# An antibody Fv against ErpA, mutation by mutation

The starting design is an antibody Fv that sits across a group of strands and a neighbouring helix of its target, the putative iron-sulfur cluster insertion protein ErpA from Cupriavidus metallidurans. All structures and binding outcomes here are computed, not measured.

Target: MNAVAEAPATEDVPAPFVFTDSAADKVKQLIEEEGNAELKLRVFVQGGGCSGFQYGFTFDEDVNEDDTTMVKNGVTLLIDSMSYQYLVGAEIDYKEDINGAQFVIKNPNASTTCGCGSSFSV

Starting design: VH: QITLKESGPTLVKPTQTLTLTCTFSGFESSSDIGEASWIRQPPGKALEWLASINPLYNKYNNPSLKSRLTVTKDTSKNQVVLTMTNMDPVDTATYYCARTDFKGGQFLGFDVWGQGTLVTVSS VL: DIQMTQSPSSLSTSVGDRVTITCRASQGIDIYLAWYQQKPGKAPKLLIYAASNLQSGVASRFSGSGSGTDFTFTISSLQPEDVATYFCQQYFSYPVTFGQGTKLEIK

Computed backbone of the complex, before any changes:
């Protein structure tokens, strides 16, 4: 299998999906703990959160033909074509505060965000 | 084949803290565990989801119980731990751990369940 | 929270009969719905995921359909081993919620 990571081409999209160094480094650490170098971060959106949509994060080994891919710090991020429209221009970050640490999405397209950062509306 | 096993006390007194451990086995990579969840079922009643922890350690708690629940994961021990504070007789239930995975962004259901452990809360 | 309402609450029918159970979500959940079978004293068993996908190892007499708010679970020809309680479950959003169940018995 040829797993060619396709970073977003500058010729295609001026509003990239942003994967911060903090998030990429943390995902890389988690992949190393898993012991499987083929793991990729899959980010997706489904509706029904407190703001109308909910973000999902998981590991995936497979790349679908319609996935958008990005590579940062040796970590491949995947977004399915349906989810991509809701995530254009969004930023995945890893935040630590007094309540704990988790992955969050900062989405400039969202009109509201749930307090946990897991949900949004447009 | 992935299997899950719940362990912990079967009898708890009111106000005590319950700690349950779900141990995962039968997998090659801890990523195969997917998202782990705790789900309970009071005798003769519907299932109630309590908490989940995903492969990225993001945590989700049932808001009706949120201040009482803590879920943690230790992949070096293949364990997911639920802590539930201030137990009450109404919390008497069978407690299950279960897991789900997502493939290509598609929900795959809770496809693996532990056998469950009955926790009775009484003085 | 998304409420899942099952109908009927109980059902008694004969071996070989077609069984239909419905599940209604209080708001749209796309296809993020699963069906489970639970026998007394046992953990639930996943039968159907994503509304219509048959789980590996599950008999082909089981099927599911629907999207949005209205979902249907069908046993094409009831077998004696199908006596159980059946639950729908949404995983569209947290909190994950389950239907109250449909207890299926054989006459």

Numbering runs sequentially along each chain. In CDR-H2, heavy-chain Leu56 rests among target Leu41, Phe57, Thr58, Phe59 and Phe103, a largely hydrophobic patch. Heavy-chain Ser30 and Ser31 hydrogen-bond to target Glu34, and heavy-chain Phe102 meets target Phe44. The light-chain CDR-L3 loop lies along target Gln46, Gly47 and Gly48. Each step mutates the incumbent, the best design so far.

## Step 1

Light-chain tyrosine 91 goes to phenylalanine and phenylalanine 92 to tyrosine. Both original residues hydrogen-bond through their backbones to target Gln46, and the second also covers target Gly47 and Gly48. The pair is expected to weaken binding and is dropped.

Light-chain Tyr92 adds a hydrogen bond to the target Gly48 backbone, but heavy-chain Ser30 loses its bonds to target Glu34. The distant loss may outweigh the local gain.

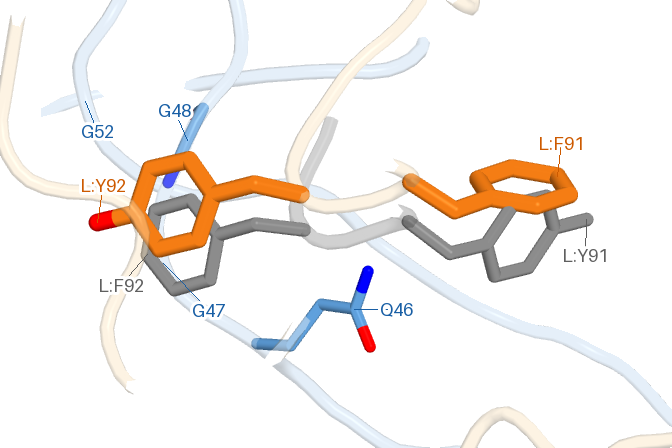
Light-chain tyrosine 91 to phenylalanine and phenylalanine 92 to tyrosine near target Gln46, Gly47 and Gly48, with old side chains gray, new ones orange and target residues blue. Dashes in these pictures mark polar contacts in a single prediction; the text counts only contacts that most of the models share.

## Step 2

Heavy-chain leucine 56 to serine, asparagine 58 to leucine and glycine 105 to aspartate join light-chain phenylalanine 92 to glutamine. The original residues respectively fill the hydrophobic patch, contact target Gln102 and Phe103, graze target Arg42 and Phe44, and cover the target glycines. For the complex, this is predicted to be a strongly affinity-reducing change, and it is discarded.

No reliable pose emerges. Stripping leucine from the patch is a plausible cause, though not an isolated one.

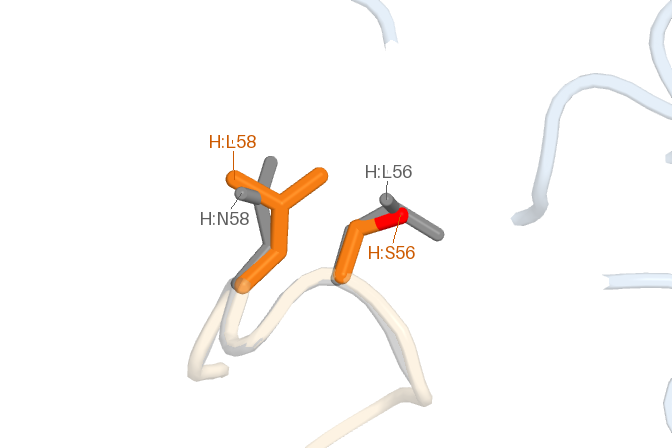
Heavy-chain leucine 56 to serine and asparagine 58 to leucine, with the old binder overlaid on the new pose.

## Step 3

Heavy-chain asparagine 58 to isoleucine and phenylalanine 102 to tyrosine accompany light-chain phenylalanine 92 to tyrosine. The asparagine hydrogen-bonds to the target Phe103 backbone, while the rings touch target Phe44 and the target glycines, respectively. Under these mutations, predicted affinity moves downward, and the incumbent stays.

Heavy-chain Ile58 reaches target Phe57, Phe120 and Val122, and heavy-chain Tyr102 hydrogen-bonds to target Asp80. The asparagine's bond is gone, but the contacts give no clear explanation.

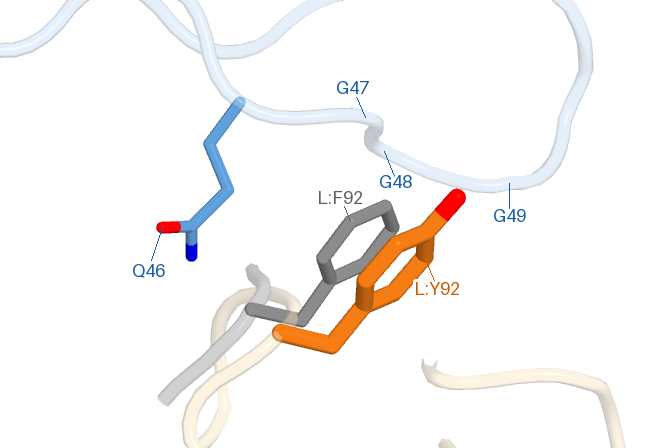
Light-chain phenylalanine 92 to tyrosine beside target Gln46 through Gly49.

## Step 4

Heavy-chain glycine 104 to tyrosine comes with light-chain tyrosine 32 to asparagine and phenylalanine 92 to serine. The glycine skirts target Arg42, Asp60, Asn64 and Asp80, and the rings lie along target Gln46 through Gly48. Scoring the set suggests much poorer binding, so it is set aside.

The Fv cannot be placed with confidence. Either the lost light-chain packing or the added bulk in CDR-H3 could be responsible.

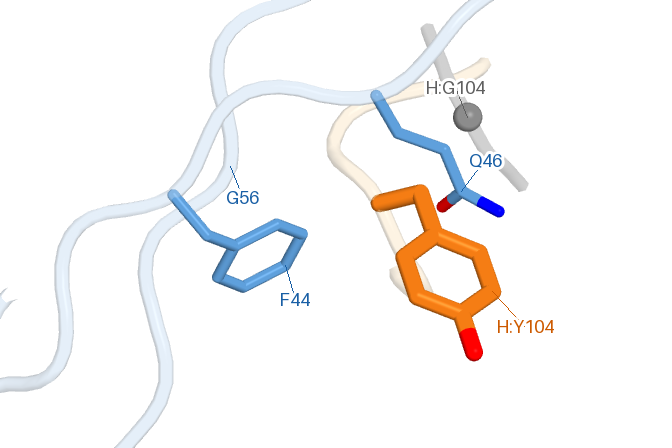
Heavy-chain glycine 104 to tyrosine with target Phe44, Gln46 and Gly56, the old binder overlaid on the new pose.

## Step 5

Heavy-chain proline 55 goes to valine, asparagine 58 to isoleucine and phenylalanine 102 to tyrosine. Their original partners include target Phe59, Phe103 and Phe44, respectively. Assessed against the target, the variant is predicted to bind more strongly than the incumbent, and replaces it.

Heavy-chain Val55 contacts target Thr58 and Phe59, heavy-chain Ile58 target Phe57 and Phe103, and heavy-chain Tyr102 target Phe44 and Thr58. Heavy-chain Tyr60 gains a bond to the target Tyr55 backbone. Branched nonpolar side chains probably suit this aromatic surface. Comparison with step 3 points to the valine, although that variant also differs at light-chain position 92.

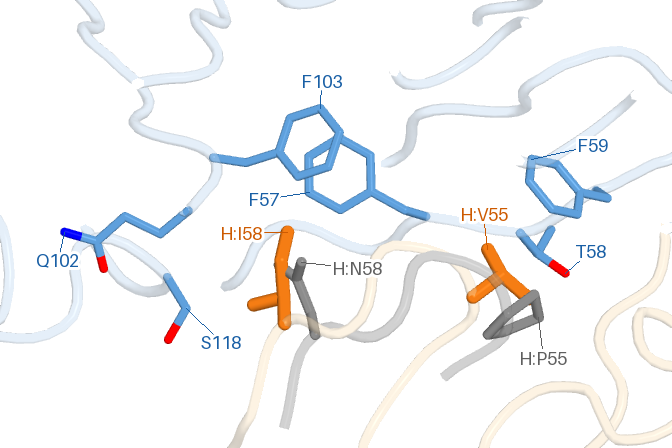
Heavy-chain proline 55 to valine and asparagine 58 to isoleucine near target Phe57, Thr58, Phe59 and Phe103.

## Step 6

Heavy-chain lysine 59 to asparagine is paired with light-chain phenylalanine 92 to tyrosine. The lysine has no stable partner, and the ring covers target Gly47 and Gly48. The pair is expected to leave binding about as it is, and is not kept.

Heavy-chain Asn59 only brushes target Ser118. Light-chain Tyr92 trades packing for a backbone hydrogen bond with target Gly47, perhaps an even exchange.

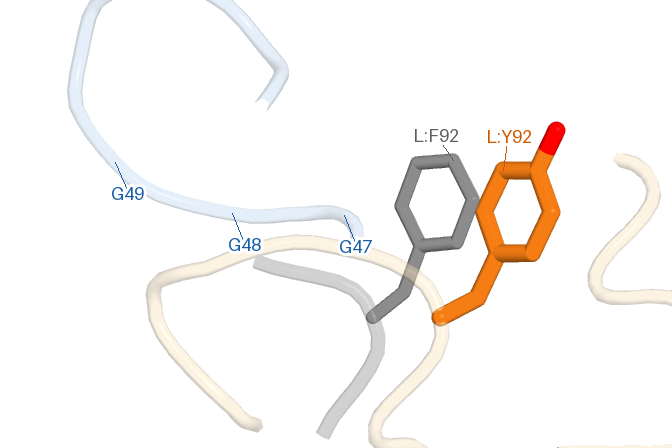
Light-chain phenylalanine 92 to tyrosine beside target Gly47, Gly48 and Gly49.

## Step 7

Heavy-chain asparagine 54 to aspartate, lysine 59 to asparagine and phenylalanine 110 to methionine join light-chain phenylalanine 92 to tyrosine. The light-chain ring covers the target glycines; of the others, only heavy-chain Asn54 grazes the target, at Phe57. In the modelled complex, this is a slightly affinity-enhancing change, and all four mutations carry forward.

Light-chain Tyr92 keeps the packing and adds a backbone hydrogen bond with target Gly48, while heavy-chain Val55 reaches target Phe57. The two mutations absent from step 6 add no contacts themselves, so their effect may be indirect.

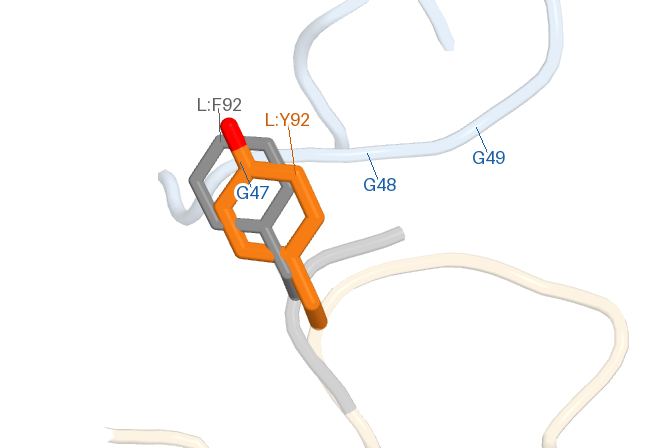
Light-chain phenylalanine 92 to tyrosine with target Gly47 through Gly49.

## Step 8

Heavy-chain tyrosine 60 to phenylalanine, glycine 104 to tyrosine and glycine 105 to glutamine accompany light-chain tyrosine 94 to asparagine. The original heavy-chain residues make only glancing contacts, whereas light-chain Tyr94 rests on target Gln54. Under these mutations, computed affinity moves sharply downward, and the incumbent stands.

Heavy-chain Tyr104 hydrogen-bonds to target Asn64 and Asp66, and heavy-chain Gln105 meets target Phe44, but light-chain Asn94 leaves target Gln54. That loss, or strain from replacing flexible glycines, may outweigh the new contacts.

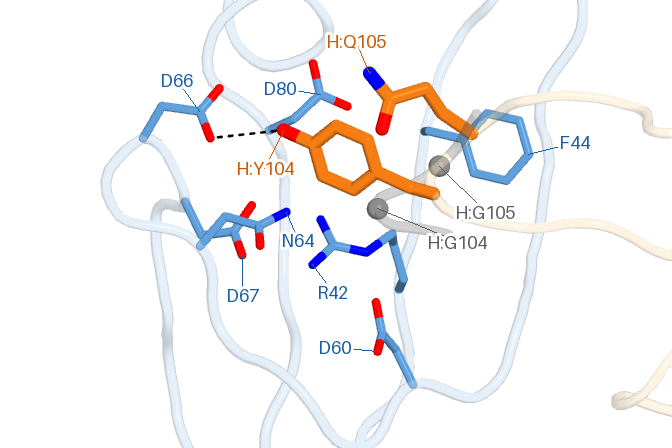
Heavy-chain glycine 104 to tyrosine and glycine 105 to glutamine near target Arg42, Phe44, Asn64 and Asp66.

## Step 9

Heavy-chain serine 31 goes to histidine and leucine 56 to isoleucine, with light-chain tyrosine 91 to glutamine and tyrosine 92 to histidine. The serine is peripheral, the leucine fills the patch, and the tyrosines bond to target Gln46 and Gly48. Scoring suggests essentially unchanged binding, and the incumbent remains.

Heavy-chain Ile56 keeps target Phe57 and Phe103, exchanging target Leu41 and Phe59 for Leu30. Both light-chain replacements still bond through their backbones, which may explain their tolerance.

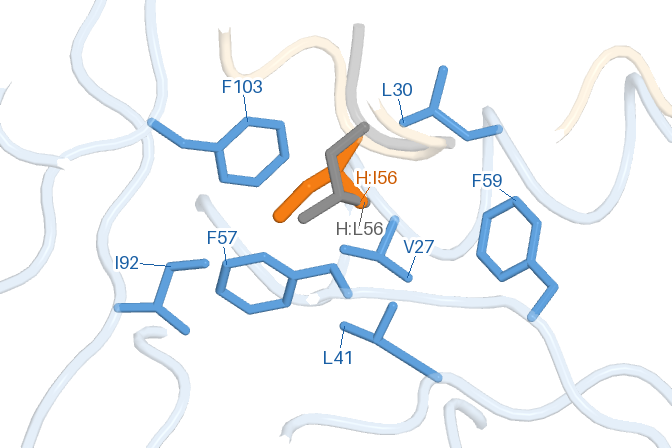
Heavy-chain leucine 56 to isoleucine among target Leu30, Leu41, Phe57, Phe59 and Phe103.

## Step 10

Heavy-chain aspartate 54 goes to asparagine, valine 55 to isoleucine and tyrosine 57 to glycine. The aspartate grazes target Phe57, the valine spans target Phe57 through Phe59, and the tyrosine touches target Leu30. The variant is predicted to bind the target less strongly than the incumbent and is dropped.

Heavy-chain Ile55 keeps the same partners, but heavy-chain Gly57 has none, and packing against target Leu41, Phe44 and Gly48 diminishes elsewhere. The combination may seat the Fv less snugly.

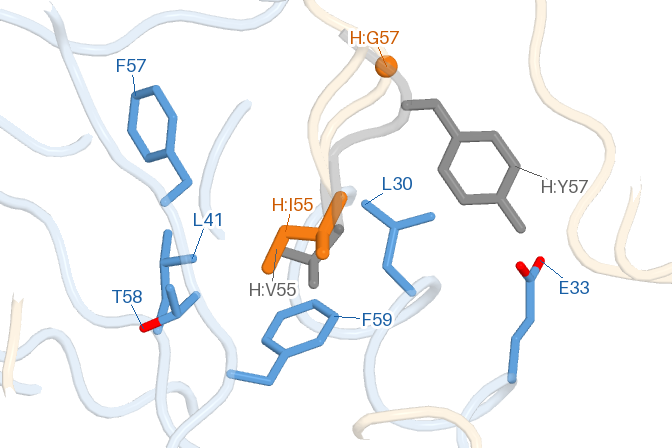
Heavy-chain valine 55 to isoleucine and tyrosine 57 to glycine near target Leu30, Phe57, Thr58 and Phe59.

## Step 11

Heavy-chain isoleucine 33 goes to arginine and tyrosine 57 to glycine. The isoleucine has no lasting contact, and the tyrosine leans on target Leu30. The pair is expected to leave binding much as it is, and is not adopted.

Heavy-chain Arg33 forms a salt bridge with target Glu34 and a backbone hydrogen bond with target Phe59. These gains may be offset by the lost tyrosine contact and by heavy-chain Asp32 approaching the like-charged target Asp60.

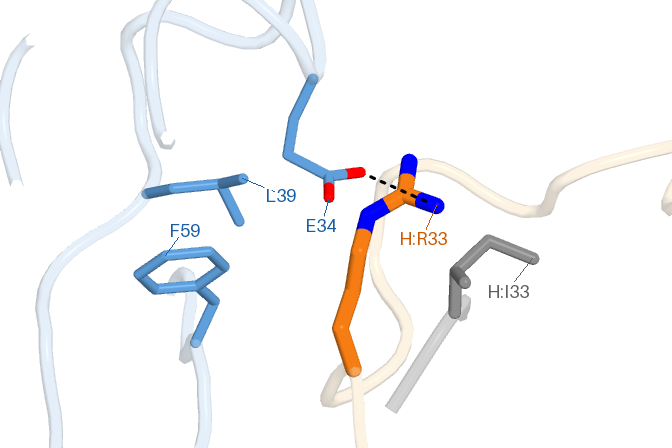
Heavy-chain isoleucine 33 to arginine near target Glu34, Leu39 and Phe59.

## Step 12

Heavy-chain isoleucine 33 to lysine comes with light-chain serine 93 to threonine. Only the serine has a steady partner, target Gly48. For the complex, this is computed to be a roughly affinity-neutral change, so the incumbent holds.

Heavy-chain Lys33 forms a salt bridge with target Glu34, and light-chain Thr93 hydrogen-bonds to target Gln54. Such polar pairs may only repay the cost of displacing water.

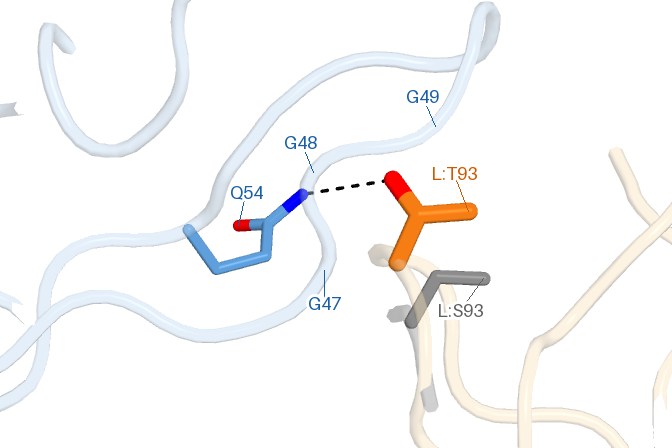
Light-chain serine 93 to threonine near target Gly48 and Gln54.

## Step 13

Heavy-chain glycine 105 to alanine is paired with light-chain asparagine 53 to threonine. The glycine brushes target Arg42 and Phe44, and the asparagine has no persistent contact. Under these mutations, predicted affinity moves slightly upward, and both are kept.

Heavy-chain Ala105 settles against target Phe44, while light-chain Thr53 remains unengaged. A methyl group meeting an aromatic ring is the likelier explanation, although neither mutation is tested alone.

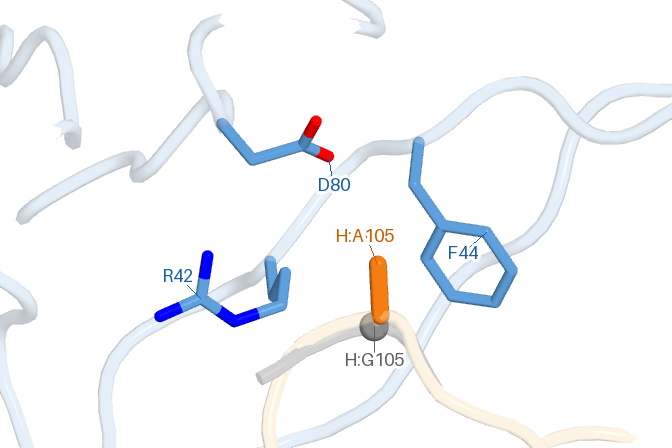
Heavy-chain glycine 105 to alanine near target Arg42, Phe44 and Asp80.

## Step 14

Heavy-chain tyrosine 57 to aspartate and phenylalanine 107 to glycine join light-chain valine 96 to tryptophan. Only the tyrosine consistently touches the target, at Leu30. Scoring the set suggests little change in binding, and it is not retained.

Heavy-chain Asp57 scarcely reaches target Leu30, while heavy-chain Ser30 gains hydrogen bonds to target Asn36 and Glu61. The ring's contact seems either minor or compensated.

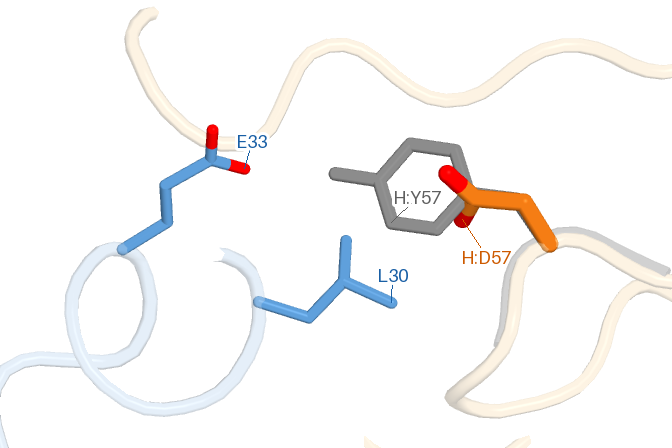
Heavy-chain tyrosine 57 to aspartate beside target Leu30 and Glu33.

## Step 15

Heavy-chain glutamate 35 goes to glutamine, tyrosine 57 to aspartate, aspartate 101 to asparagine and glycine 109 to valine. Again only the tyrosine has a regular partner, target Leu30. The variant is predicted to bind the target about as strongly as the incumbent, which stays.

The pose shifts. Heavy-chain Tyr102 and Ala105 leave target Phe44, while heavy-chain Ser29 bonds to target Asn36 and Glu61, possibly balancing the loss.

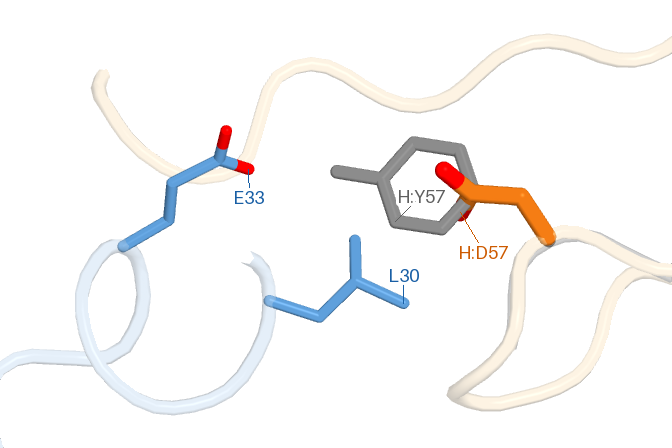
Heavy-chain tyrosine 57 to aspartate with target Leu30 and Glu33.

## Step 16

Heavy-chain serine 30 goes to methionine, aspartate 32 to histidine, leucine 56 to phenylalanine and tyrosine 60 to asparagine. The first two make little or no contact, the leucine occupies the patch, and the tyrosine touches target Ser118. The set is expected to weaken binding greatly and is discarded.

The resulting pose is too uncertain to interpret. Phenylalanine may overfill the patch, but the other mutations could contribute.

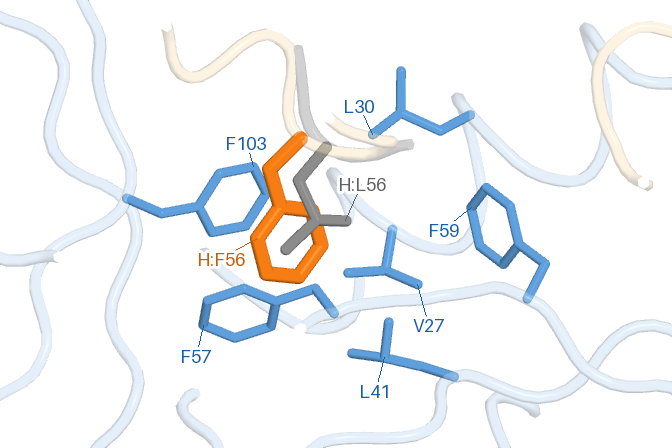
Heavy-chain leucine 56 to phenylalanine with target Leu41, Phe57, Phe59 and Phe103.

## Step 17

Heavy-chain aspartate 32 goes to histidine, tyrosine 102 to valine and glycine 104 to aspartate. The original aspartate is unengaged, the tyrosine meets target Phe44, and the glycine skirts target Arg42, Thr58, Asp60 and Asn64. In the modelled complex, this is an affinity-reducing change, and it is not kept.

The Fv shifts, bringing heavy-chain His32 to target Asn36 and Glu61 and heavy-chain Val102 to target Phe59. Target Phe44 loses its heavy-chain packing partners, but step 15 tolerates that, so placing aspartate near target Asp60 may also matter.

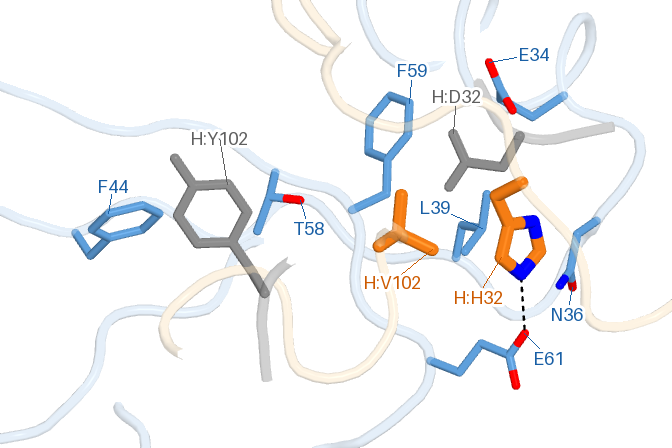
Heavy-chain aspartate 32 to histidine and tyrosine 102 to valine near target Asn36, Phe44, Phe59 and Glu61.

## The final design and what ErpA favors

The best design is the incumbent from step 13: VH: QITLKESGPTLVKPTQTLTLTCTFSGFESSSDIGEASWIRQPPGKALEWLASIDVLYINYNNPSLKSRLTVTKDTSKNQVVLTMTNMDPVDTATYYCARTDYKGAQFLGMDVWGQGTLVTVSS VL: DIQMTQSPSSLSTSVGDRVTITCRASQGIDIYLAWYQQKPGKAPKLLIYAASTLQSGVASRFSGSGSGTDFTFTISSLQPEDVATYFCQQYYSYPVTFGQGTKLEIK

It carries heavy-chain Asp54, Val55, Ile58, Asn59, Tyr102, Ala105 and Met110, with light-chain Thr53 and Tyr92. It is predicted to bind far better than the starting design, through a confidently modelled interface.

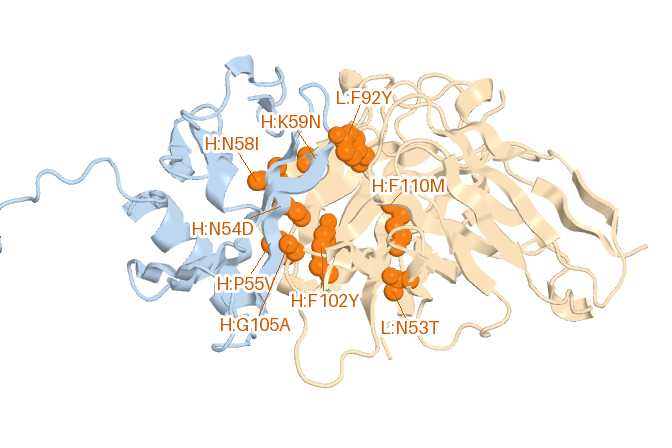
The final complex, with the target pale blue, the binder pale orange and side chains that differ from the start as orange spheres.

The predictions favor medium-sized aliphatic side chains at heavy-chain positions 55, 56 and 58, against target Leu41, Phe57, Phe59 and Phe103. At target Phe44, they favor an aromatic ring at heavy-chain 102 and a small nonpolar side chain at heavy-chain 105. Light-chain 91 and 92 supply backbone hydrogen bonds along target Gln46 through Gly48 and accept some variation, flanked by light-chain Tyr32 and Tyr94 on target Gln46 and Gln54.

Heavy-chain Tyr57 is often replaceable, and salt bridges to target Glu34 bring no net predicted gain. The predictions disfavor variants that put serine or phenylalanine at heavy-chain 56, replace heavy-chain Gly104 or Tyr60, or exchange the flanking light-chain tyrosines for asparagine, though each caution rests on mutations made in combination.